Researcher: The target is the bacterial protein PqqD: MLKSGQAFLQQRFRKDPDFVYRRIAQECLVVPIRHQVGDLNYIYVLNPVADRIWELLDGQNTVQEIRDRLLAEFKATAQEVEQDLREFLEQLVEIGGIKEA

The starting nanobody is: EVQLVESGGGLVQAGGSLRLSCAASGFTLSNYDVYWYRQAPGKEREWVAAITSGGSTNYADSVKGRFTISRDNSKNTVYLQMNSLKPEDTAVYYCNVRIILSELMYVEYWGQGTQVTVSS

The two are predicted to dock like this:
């Protein structure tokens, strides 16, 4: 479960090893393999911001560090980035793609 | 469990017809736009036809006038009627649905595909 306020910004997350990243034809894909090997019935497609967040979920970066990197790389306000981070991380926890580190 | 299952492929002579089906389970297909793609050996997957949730259809130029996409919501199924088939229509045909989760992420569901082979 994601924490709130400042506690959220100090959380760290790592990718679940059963979710595999692929880049195909300029699309950034995350493919769950936990159900069967090579199951391609469904895939998650990430936009460029989500792709960067996925890359930075390494078990070592705090949410705050990820936010600060995104602010340096994309034209967005801190409020927008924090909201996008919260929403995306909630989705990733729900589908089982990340765990708190 | 969400699944898309294509069927109706086979071997047909040039000039013939086939009807492909894309049957969905685990979700209501009528809520979403449905796409047909095909992939010939050694080629990139290419879009063929689409039907929106509202019933509007669109086709790739290479199939216009020969292929018709339709849906039967009572059977949770989309069809691709393929007439005047040519050897260049030979491919594995896939159906696809895109479901938006957020501005950052969507999920694509793909069927396993059905082979269409058109002999000259």
């Amino acid at each position: 479960m994601l924490k709130s306020g400042q506690a959220f910004l100090q959380q760290r997350f790592r990718k679940d090893p059963d979710f595999v990243y692929r880049r195909i034809a300029q699309e950034c894909l995350v493919v769950p393999i936990r159900h069967q090997v090579g199951d391609l019935n469904y895939i998650y497609v990430l936009n460029p911001v989500a792709d960067r967040i996925w890359e930075l979920l390494d078990g070592q970066n705090t949410v705050q560090e990820i936010r600060d990197r995104l602010l340096a790389e994309f034209k967005a306000t801190a409020q927008e980035v924090e909201q996008d981070l919260r929403e995306f991380l909630e989705q990733l926890v729900e589908i089982g793609g990340i765990k708190e580190a | 469990e969400v699944q898309l299952v294509e069927s109706g492929g086979g071997l047909v002579q040039a000039g013939g017809s086939l009807r492909l089906s894309c049957a969905a389970s685990g979700f209501t297909l009528s809520n979403y736009d449905v796409y047909w793609y095909r992939q010939a050996p050694g080629k990139e997957r290419e879009w063929v036809a689409a039907i929106t949730s509202g019933g509007s259809t669109n086709y790739a130029d290479s199939v216009k006038g020969r292929f018709t996409i339709s849906r039967d919501n009572s059977k949770n199924t989309v069809y691709l009627q393929m007439n005047s088939l040519k050897p260049e229509d030979t491919a594995v045909y896939y159906c696809n649905v895109r479901i938006i989760l957020s501005e950052l992420m969507y999920v694509e569901y793909w069927g396993q595909g059905t082979q269409v082979t058109v002999s000259s």

How does it sit on the target?

Modeller: The structures are computed, and every statement about binding is a prediction drawn from them rather than a measurement. Numbering is sequential along each chain, not an antibody scheme.

The binder's CDR3 lies along a target strand, with Y106, E108 and framework residue W110 making backbone hydrogen bonds to the target's V45, I43 and N41. Binder residues V107 and Y109 rest against the strand's tyrosines. Binder positions 101 to 105 reach the target's Y44, its N47 loop and a helix carrying F88 and Q91. This design is our initial baseline.

Researcher: What does L104->A do in the binder?

Modeller: It is predicted to be neutral, so the baseline stays. Leucine touches the target's N47, V49, A50, D84 and F88. Alanine retains only the F88 contact and the backbone hydrogen bond to N47, while the binder's M105 picks up target I95, which may offset the loss.

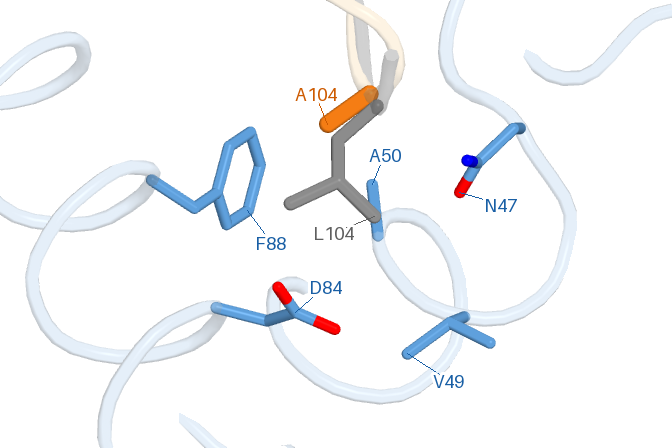
L104->A beside target N47, V49, A50, D84 and F88, with the old side chain gray, the new one orange and target residues blue. In every panel, a dashed line is a polar contact in that particular model; the text goes by what most predictions agree on, which may be fewer bonds.

Researcher: And L101->F?

Modeller: The modelled interaction gets weaker. Leucine lies against the target's Y44, and its backbone hydrogen-bonds to Q91. This mutant cannot be placed reliably, so poor accommodation of the rigid ring is only a guess.

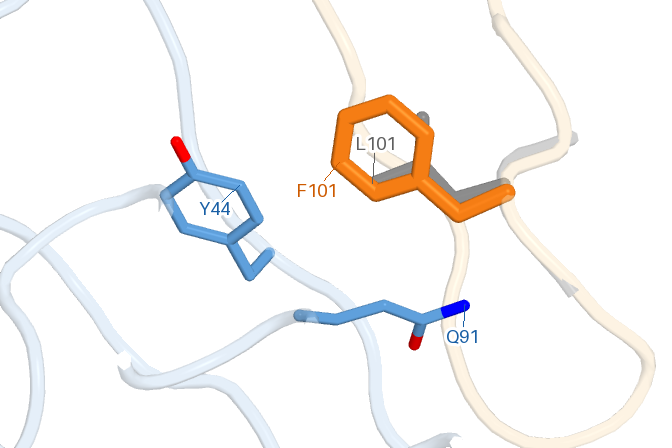
L101->F with target Y44 and Q91.

Researcher: What about E108->I, along the strand?

Modeller: That is predicted to strengthen binding, and it becomes the baseline. Glutamate sits near the target's E27, a like charge. Isoleucine removes that pairing and keeps the backbone bond to I43 and the contact with V45, though it loses the side-on contact with I43. Relief of repulsion probably helps, as may isoleucine's preference for strands.

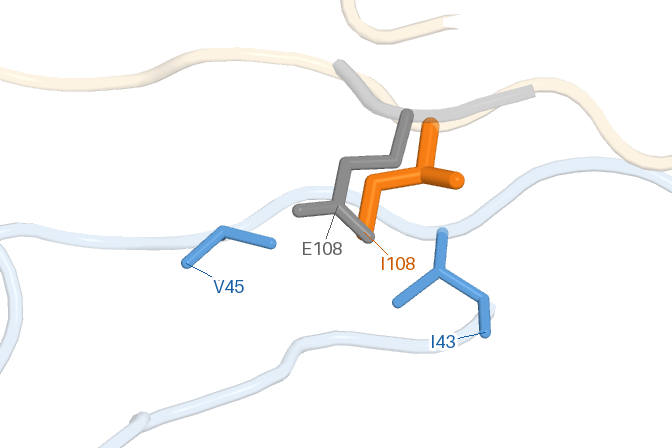
E108->I with target I43 and V45.

Researcher: Suppose that position then goes I108->P.

Modeller: It is a much poorer predicted binder, with no dependable placement. Proline lacks a backbone NH and fits badly into paired strands, so it probably disrupts the bonding to the target's I43.

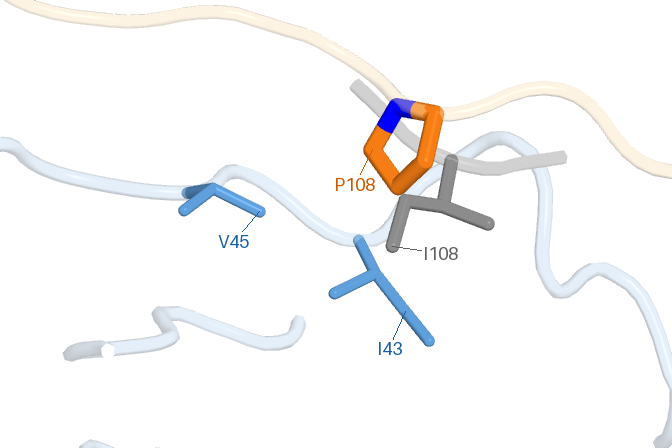
I108->P with target I43 and V45.

Researcher: How does Y109->D fare?

Modeller: It is predicted to impair binding severely. The binder's tyrosine rests on the target's Y42, and the mutant's position is uncertain. A short, charged aspartate would be a poor partner for that aromatic surface.

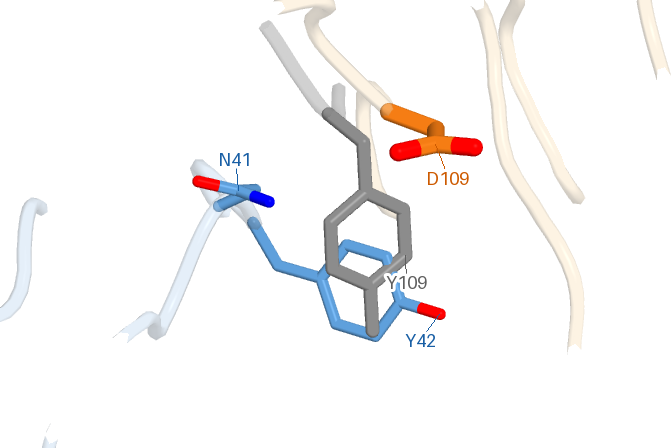
Y109->D with target N41 and Y42.

Researcher: What does L101->F do now that the baseline has I108?

Modeller: Again it is predicted to weaken binding. This time there is a structure to interpret: phenylalanine touches the target's Q91 but loses both the Y44 contact and the backbone bond to Q91. The ring apparently cannot sit where leucine does.

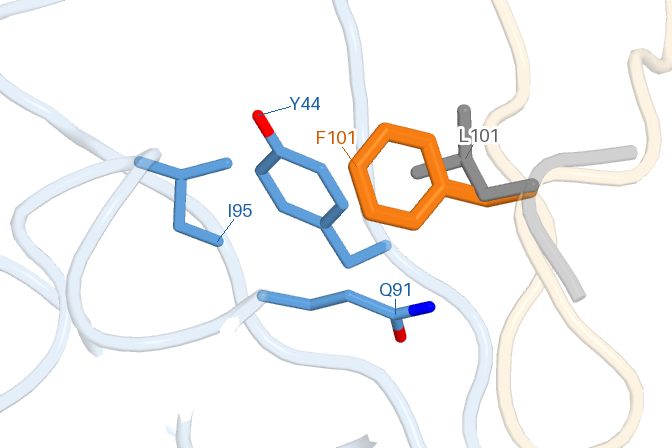
L101->F with target Y44, Q91 and I95.

Researcher: And L104->I?

Modeller: The modelled interaction gets much weaker. In the baseline, leucine meets the target's V49, A50 and F88 and bonds to N47 through its backbone. The mutant has no trustworthy arrangement. Since alanine is tolerated here, the likely problem is isoleucine's branch next to the backbone, which could crowd this part of the loop.

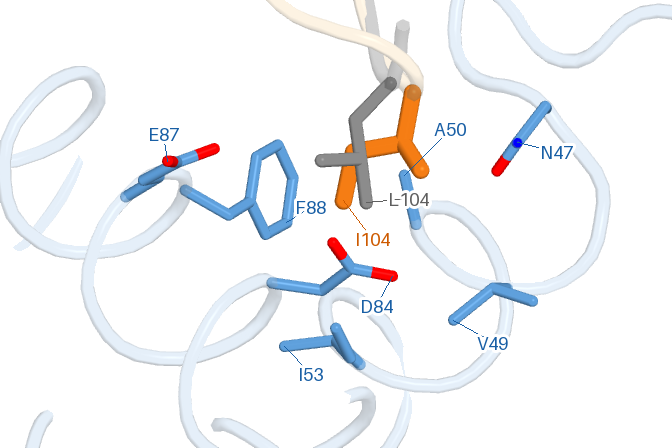
L104->I with target N47, V49, A50, D84 and F88.

Researcher: What happens with E103->Y?

Modeller: Predicted binding is essentially unchanged, and the baseline keeps glutamate. Both residues hydrogen-bond to the target's N47 through the backbone. Tyrosine also touches D84 and hydrogen-bonds to it, but these additions bring no clear gain, for reasons the contacts don't reveal.

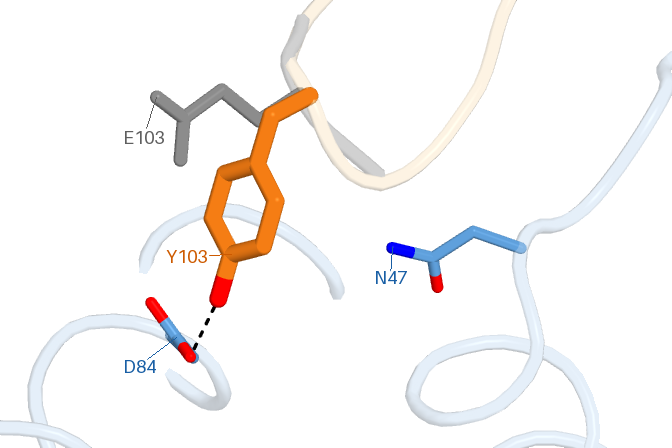
E103->Y with target N47 and D84.

Researcher: How about V107->P?

Modeller: That is predicted to be strongly deleterious, and the mutant's placement is unreliable. Valine leans on the target's Y44 and lies between binder residues 106 and 108, which both pair with the target's backbone. Proline probably distorts that extended stretch.

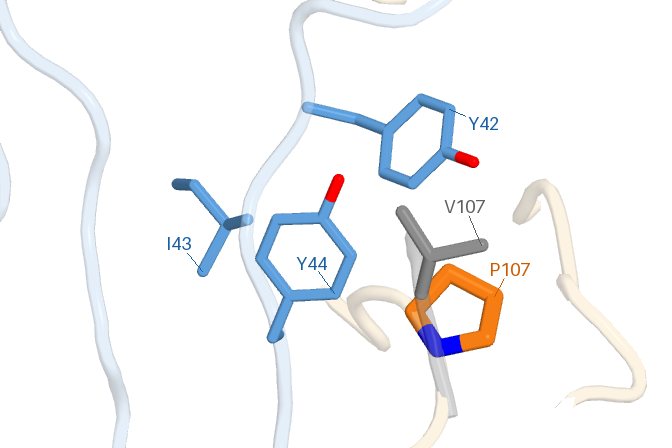
V107->P with target Y42, I43 and Y44.

Researcher: What does a charge do, with L101->R?

Modeller: The mutant is a poorer predicted binder. Arginine keeps the backbone bond to the target's Q91 and forms a salt bridge with E94, but gives up Y44. An ion pair apparently does not repay the lost nonpolar contact.

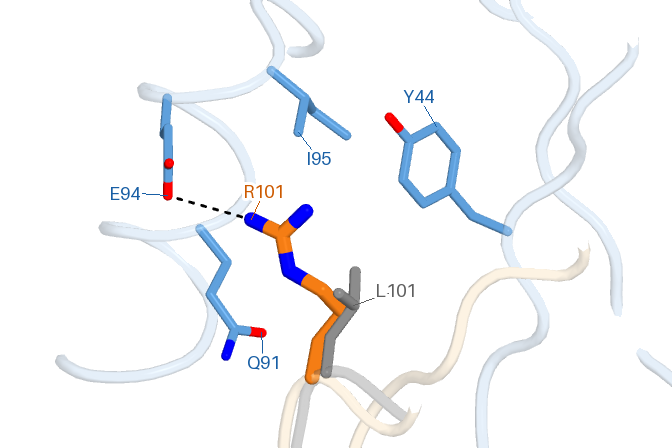
L101->R with target Y44, Q91, E94 and I95.

Researcher: And something smaller, L101->V?

Modeller: It is predicted to impair binding. Valine touches the target's Q91, but the Y44 contact and the backbone bond to Q91 both disappear. It is nonpolar like leucine, yet probably too short to reach the tyrosine.

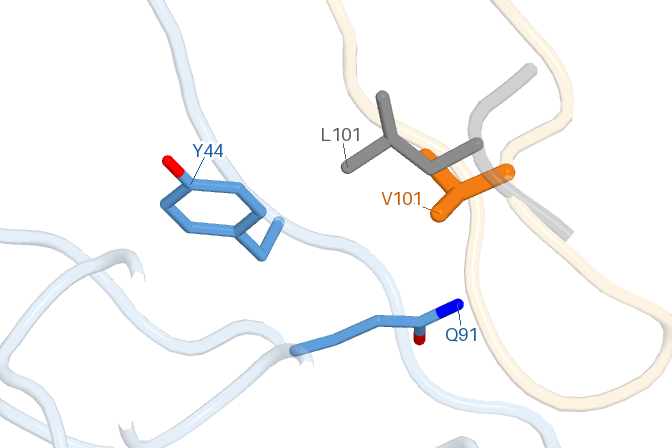
L101->V with target Y44 and Q91.

Researcher: What about L101->M?

Modeller: This edit is predicted to be neutral, so leucine stays. Methionine preserves the contact with the target's Y44 and the backbone bond to Q91, and it also lies against Q91. Phenylalanine, arginine and valine all lose Y44, which suggests that reaching this ring is what counts.

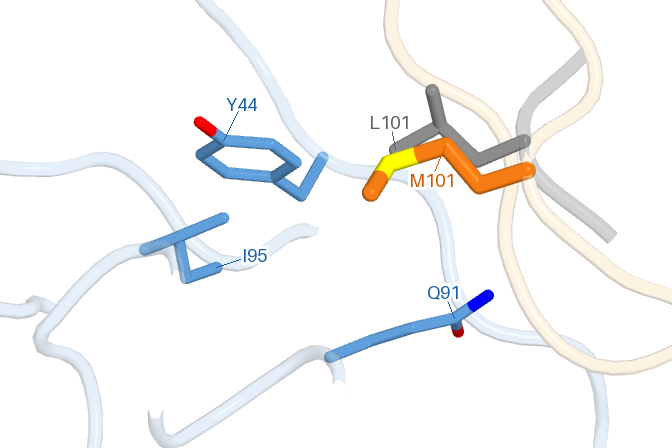
L101->M with target Y44, Q91 and I95.

Researcher: How does I108->W compare with the baseline?

Modeller: The modelled interaction gets weaker. Tryptophan keeps the backbone bond to the target's I43 and still touches V45, so the contacts don't explain the drop. A compact side chain may simply suit this strand position better than a bulky ring.

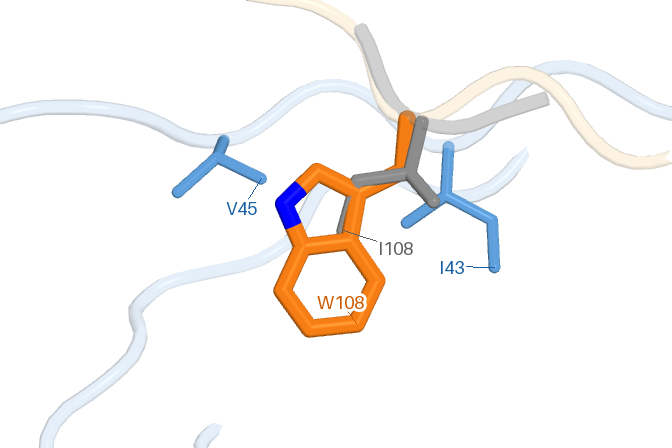
I108->W with target I43 and V45.

Researcher: And S102->T?

Modeller: It is predicted to improve binding, and it joins I108 in the baseline. Serine hydrogen-bonds to the target's Q91, whereas threonine nestles against E87 and Q91 on the helix. The binder's L101 likewise trades its backbone bond to Q91 for a packing contact. Threonine's extra methyl group plausibly gives a closer fit that outweighs the lost hydrogen bonds.

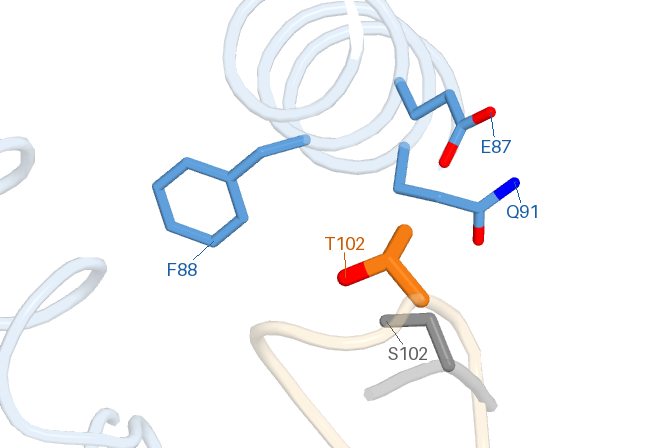
S102->T with target E87, F88 and Q91.

Researcher: What does M105->L do?

Modeller: Predicted binding weakens sharply. Methionine reaches between the target's strand and helix, touching Y44, L46, F88 and L92. Leucine keeps Y44 and F88 but misses L46 and L92. This hydrophobic pocket seems to need methionine's longer, unbranched and flexible chain.

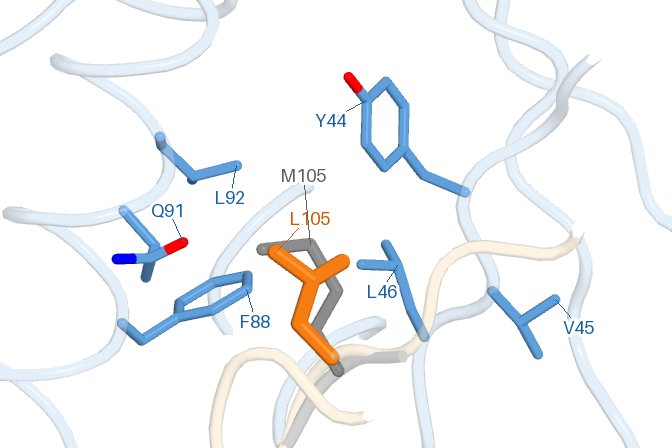
M105->L with target Y44, L46, F88 and L92.

Researcher: What about I108->N?

Modeller: It is predicted to be deleterious. Asparagine maintains the backbone bond to the target's I43 but loses contact with V45. Being uncharged is evidently not enough to match isoleucine, whose nonpolar surface probably suits the valine better.

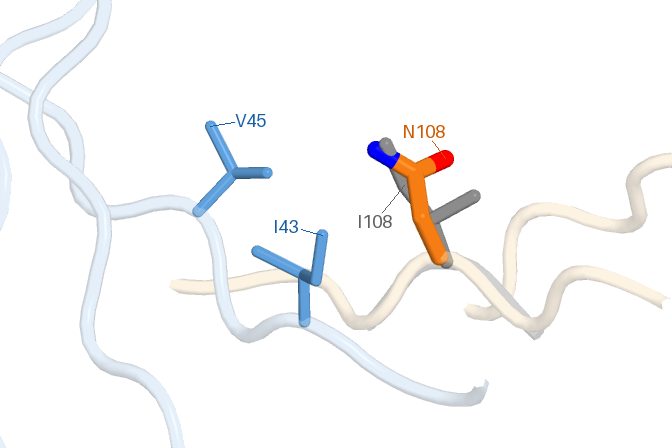
I108->N with target I43 and V45.

Researcher: And L101->P?

Modeller: That makes a far poorer predicted binder. The baseline's leucine rests against the target's Y44 and Q91, while the mutant cannot be positioned with confidence. Proline probably lacks the reach for Y44 and may also bend the loop.

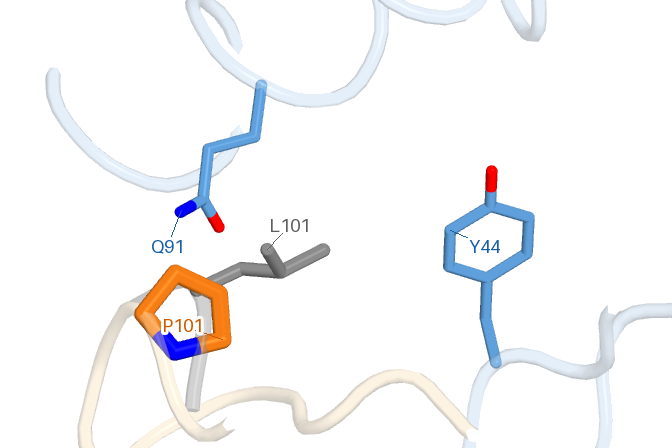
L101->P with target Y44 and Q91.

Researcher: How does Y109->I fare?

Modeller: The modelled interaction gets much stronger, and the edit enters the baseline. Isoleucine touches the target's Y42, as tyrosine does, but new contacts appear around it. The binder's framework residue V2 now lies against Y42 and hydrogen-bonds to it through the backbone, and W110 meets target I43. The smaller side chain may let the framework settle closer while keeping a nonpolar contact that aspartate could not offer.

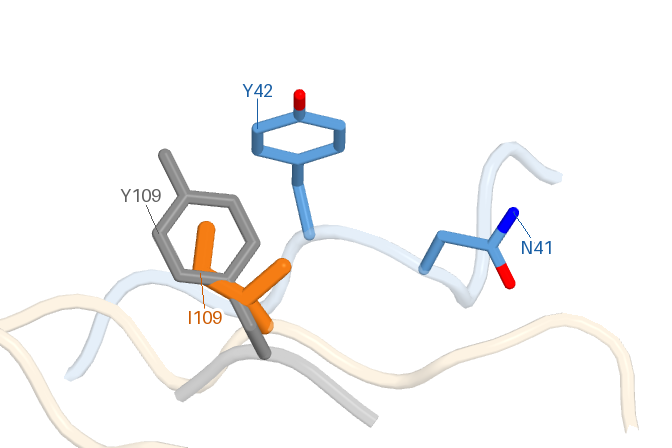
Y109->I with target N41 and Y42.

Researcher: Which design is best overall?

Modeller: The one carrying S102->T/E108->I/Y109->I. It is a far better predicted binder than the start, and its interface is modelled with confidence.

Its sequence is: EVQLVESGGGLVQAGGSLRLSCAASGFTLSNYDVYWYRQAPGKEREWVAAITSGGSTNYADSVKGRFTISRDNSKNTVYLQMNSLKPEDTAVYYCNVRIILTELMYVIIWGQGTQVTVSS

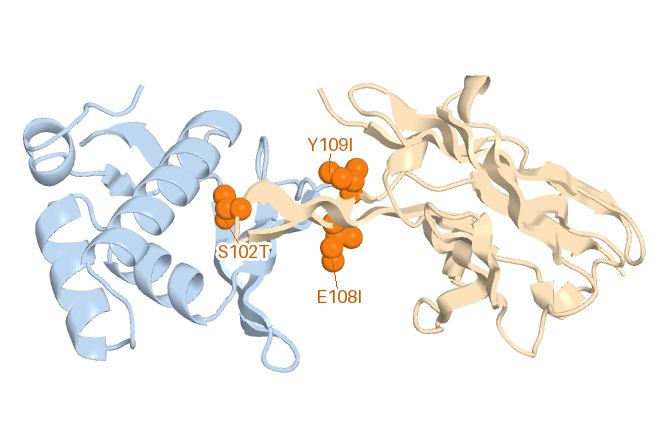
The final complex, with the target pale blue, the binder pale orange and the side chains that differ from the start as orange spheres.

Researcher: So what does this target want from a binder?

Modeller: The predictions favor an extended CDR3 that pairs its backbone with the target from N41 to N47, through binder positions 104, 106, 108 and 110. Along that stretch they favor compact, nonpolar side chains: valine at 107 against target Y44, and isoleucine at 108 against V45 and at 109 against Y42.

Toward the helix, they favor methionine at binder position 105 to reach target L46 and L92, leucine or methionine at 101 to touch Y44, and threonine at 102 against E87 and Q91. Position 103 accepts glutamate or tyrosine, and 104 accepts leucine or alanine.

They disfavor proline at 101, 107 or 108, acidic residues at 108 or 109, isoleucine at 104 and leucine at 105. Tryptophan and asparagine both fall short at 108, as do replacements at 101 that lose Y44. In these models, side-chain shape and intact backbone pairing appear to matter more than an added hydrogen bond or salt bridge.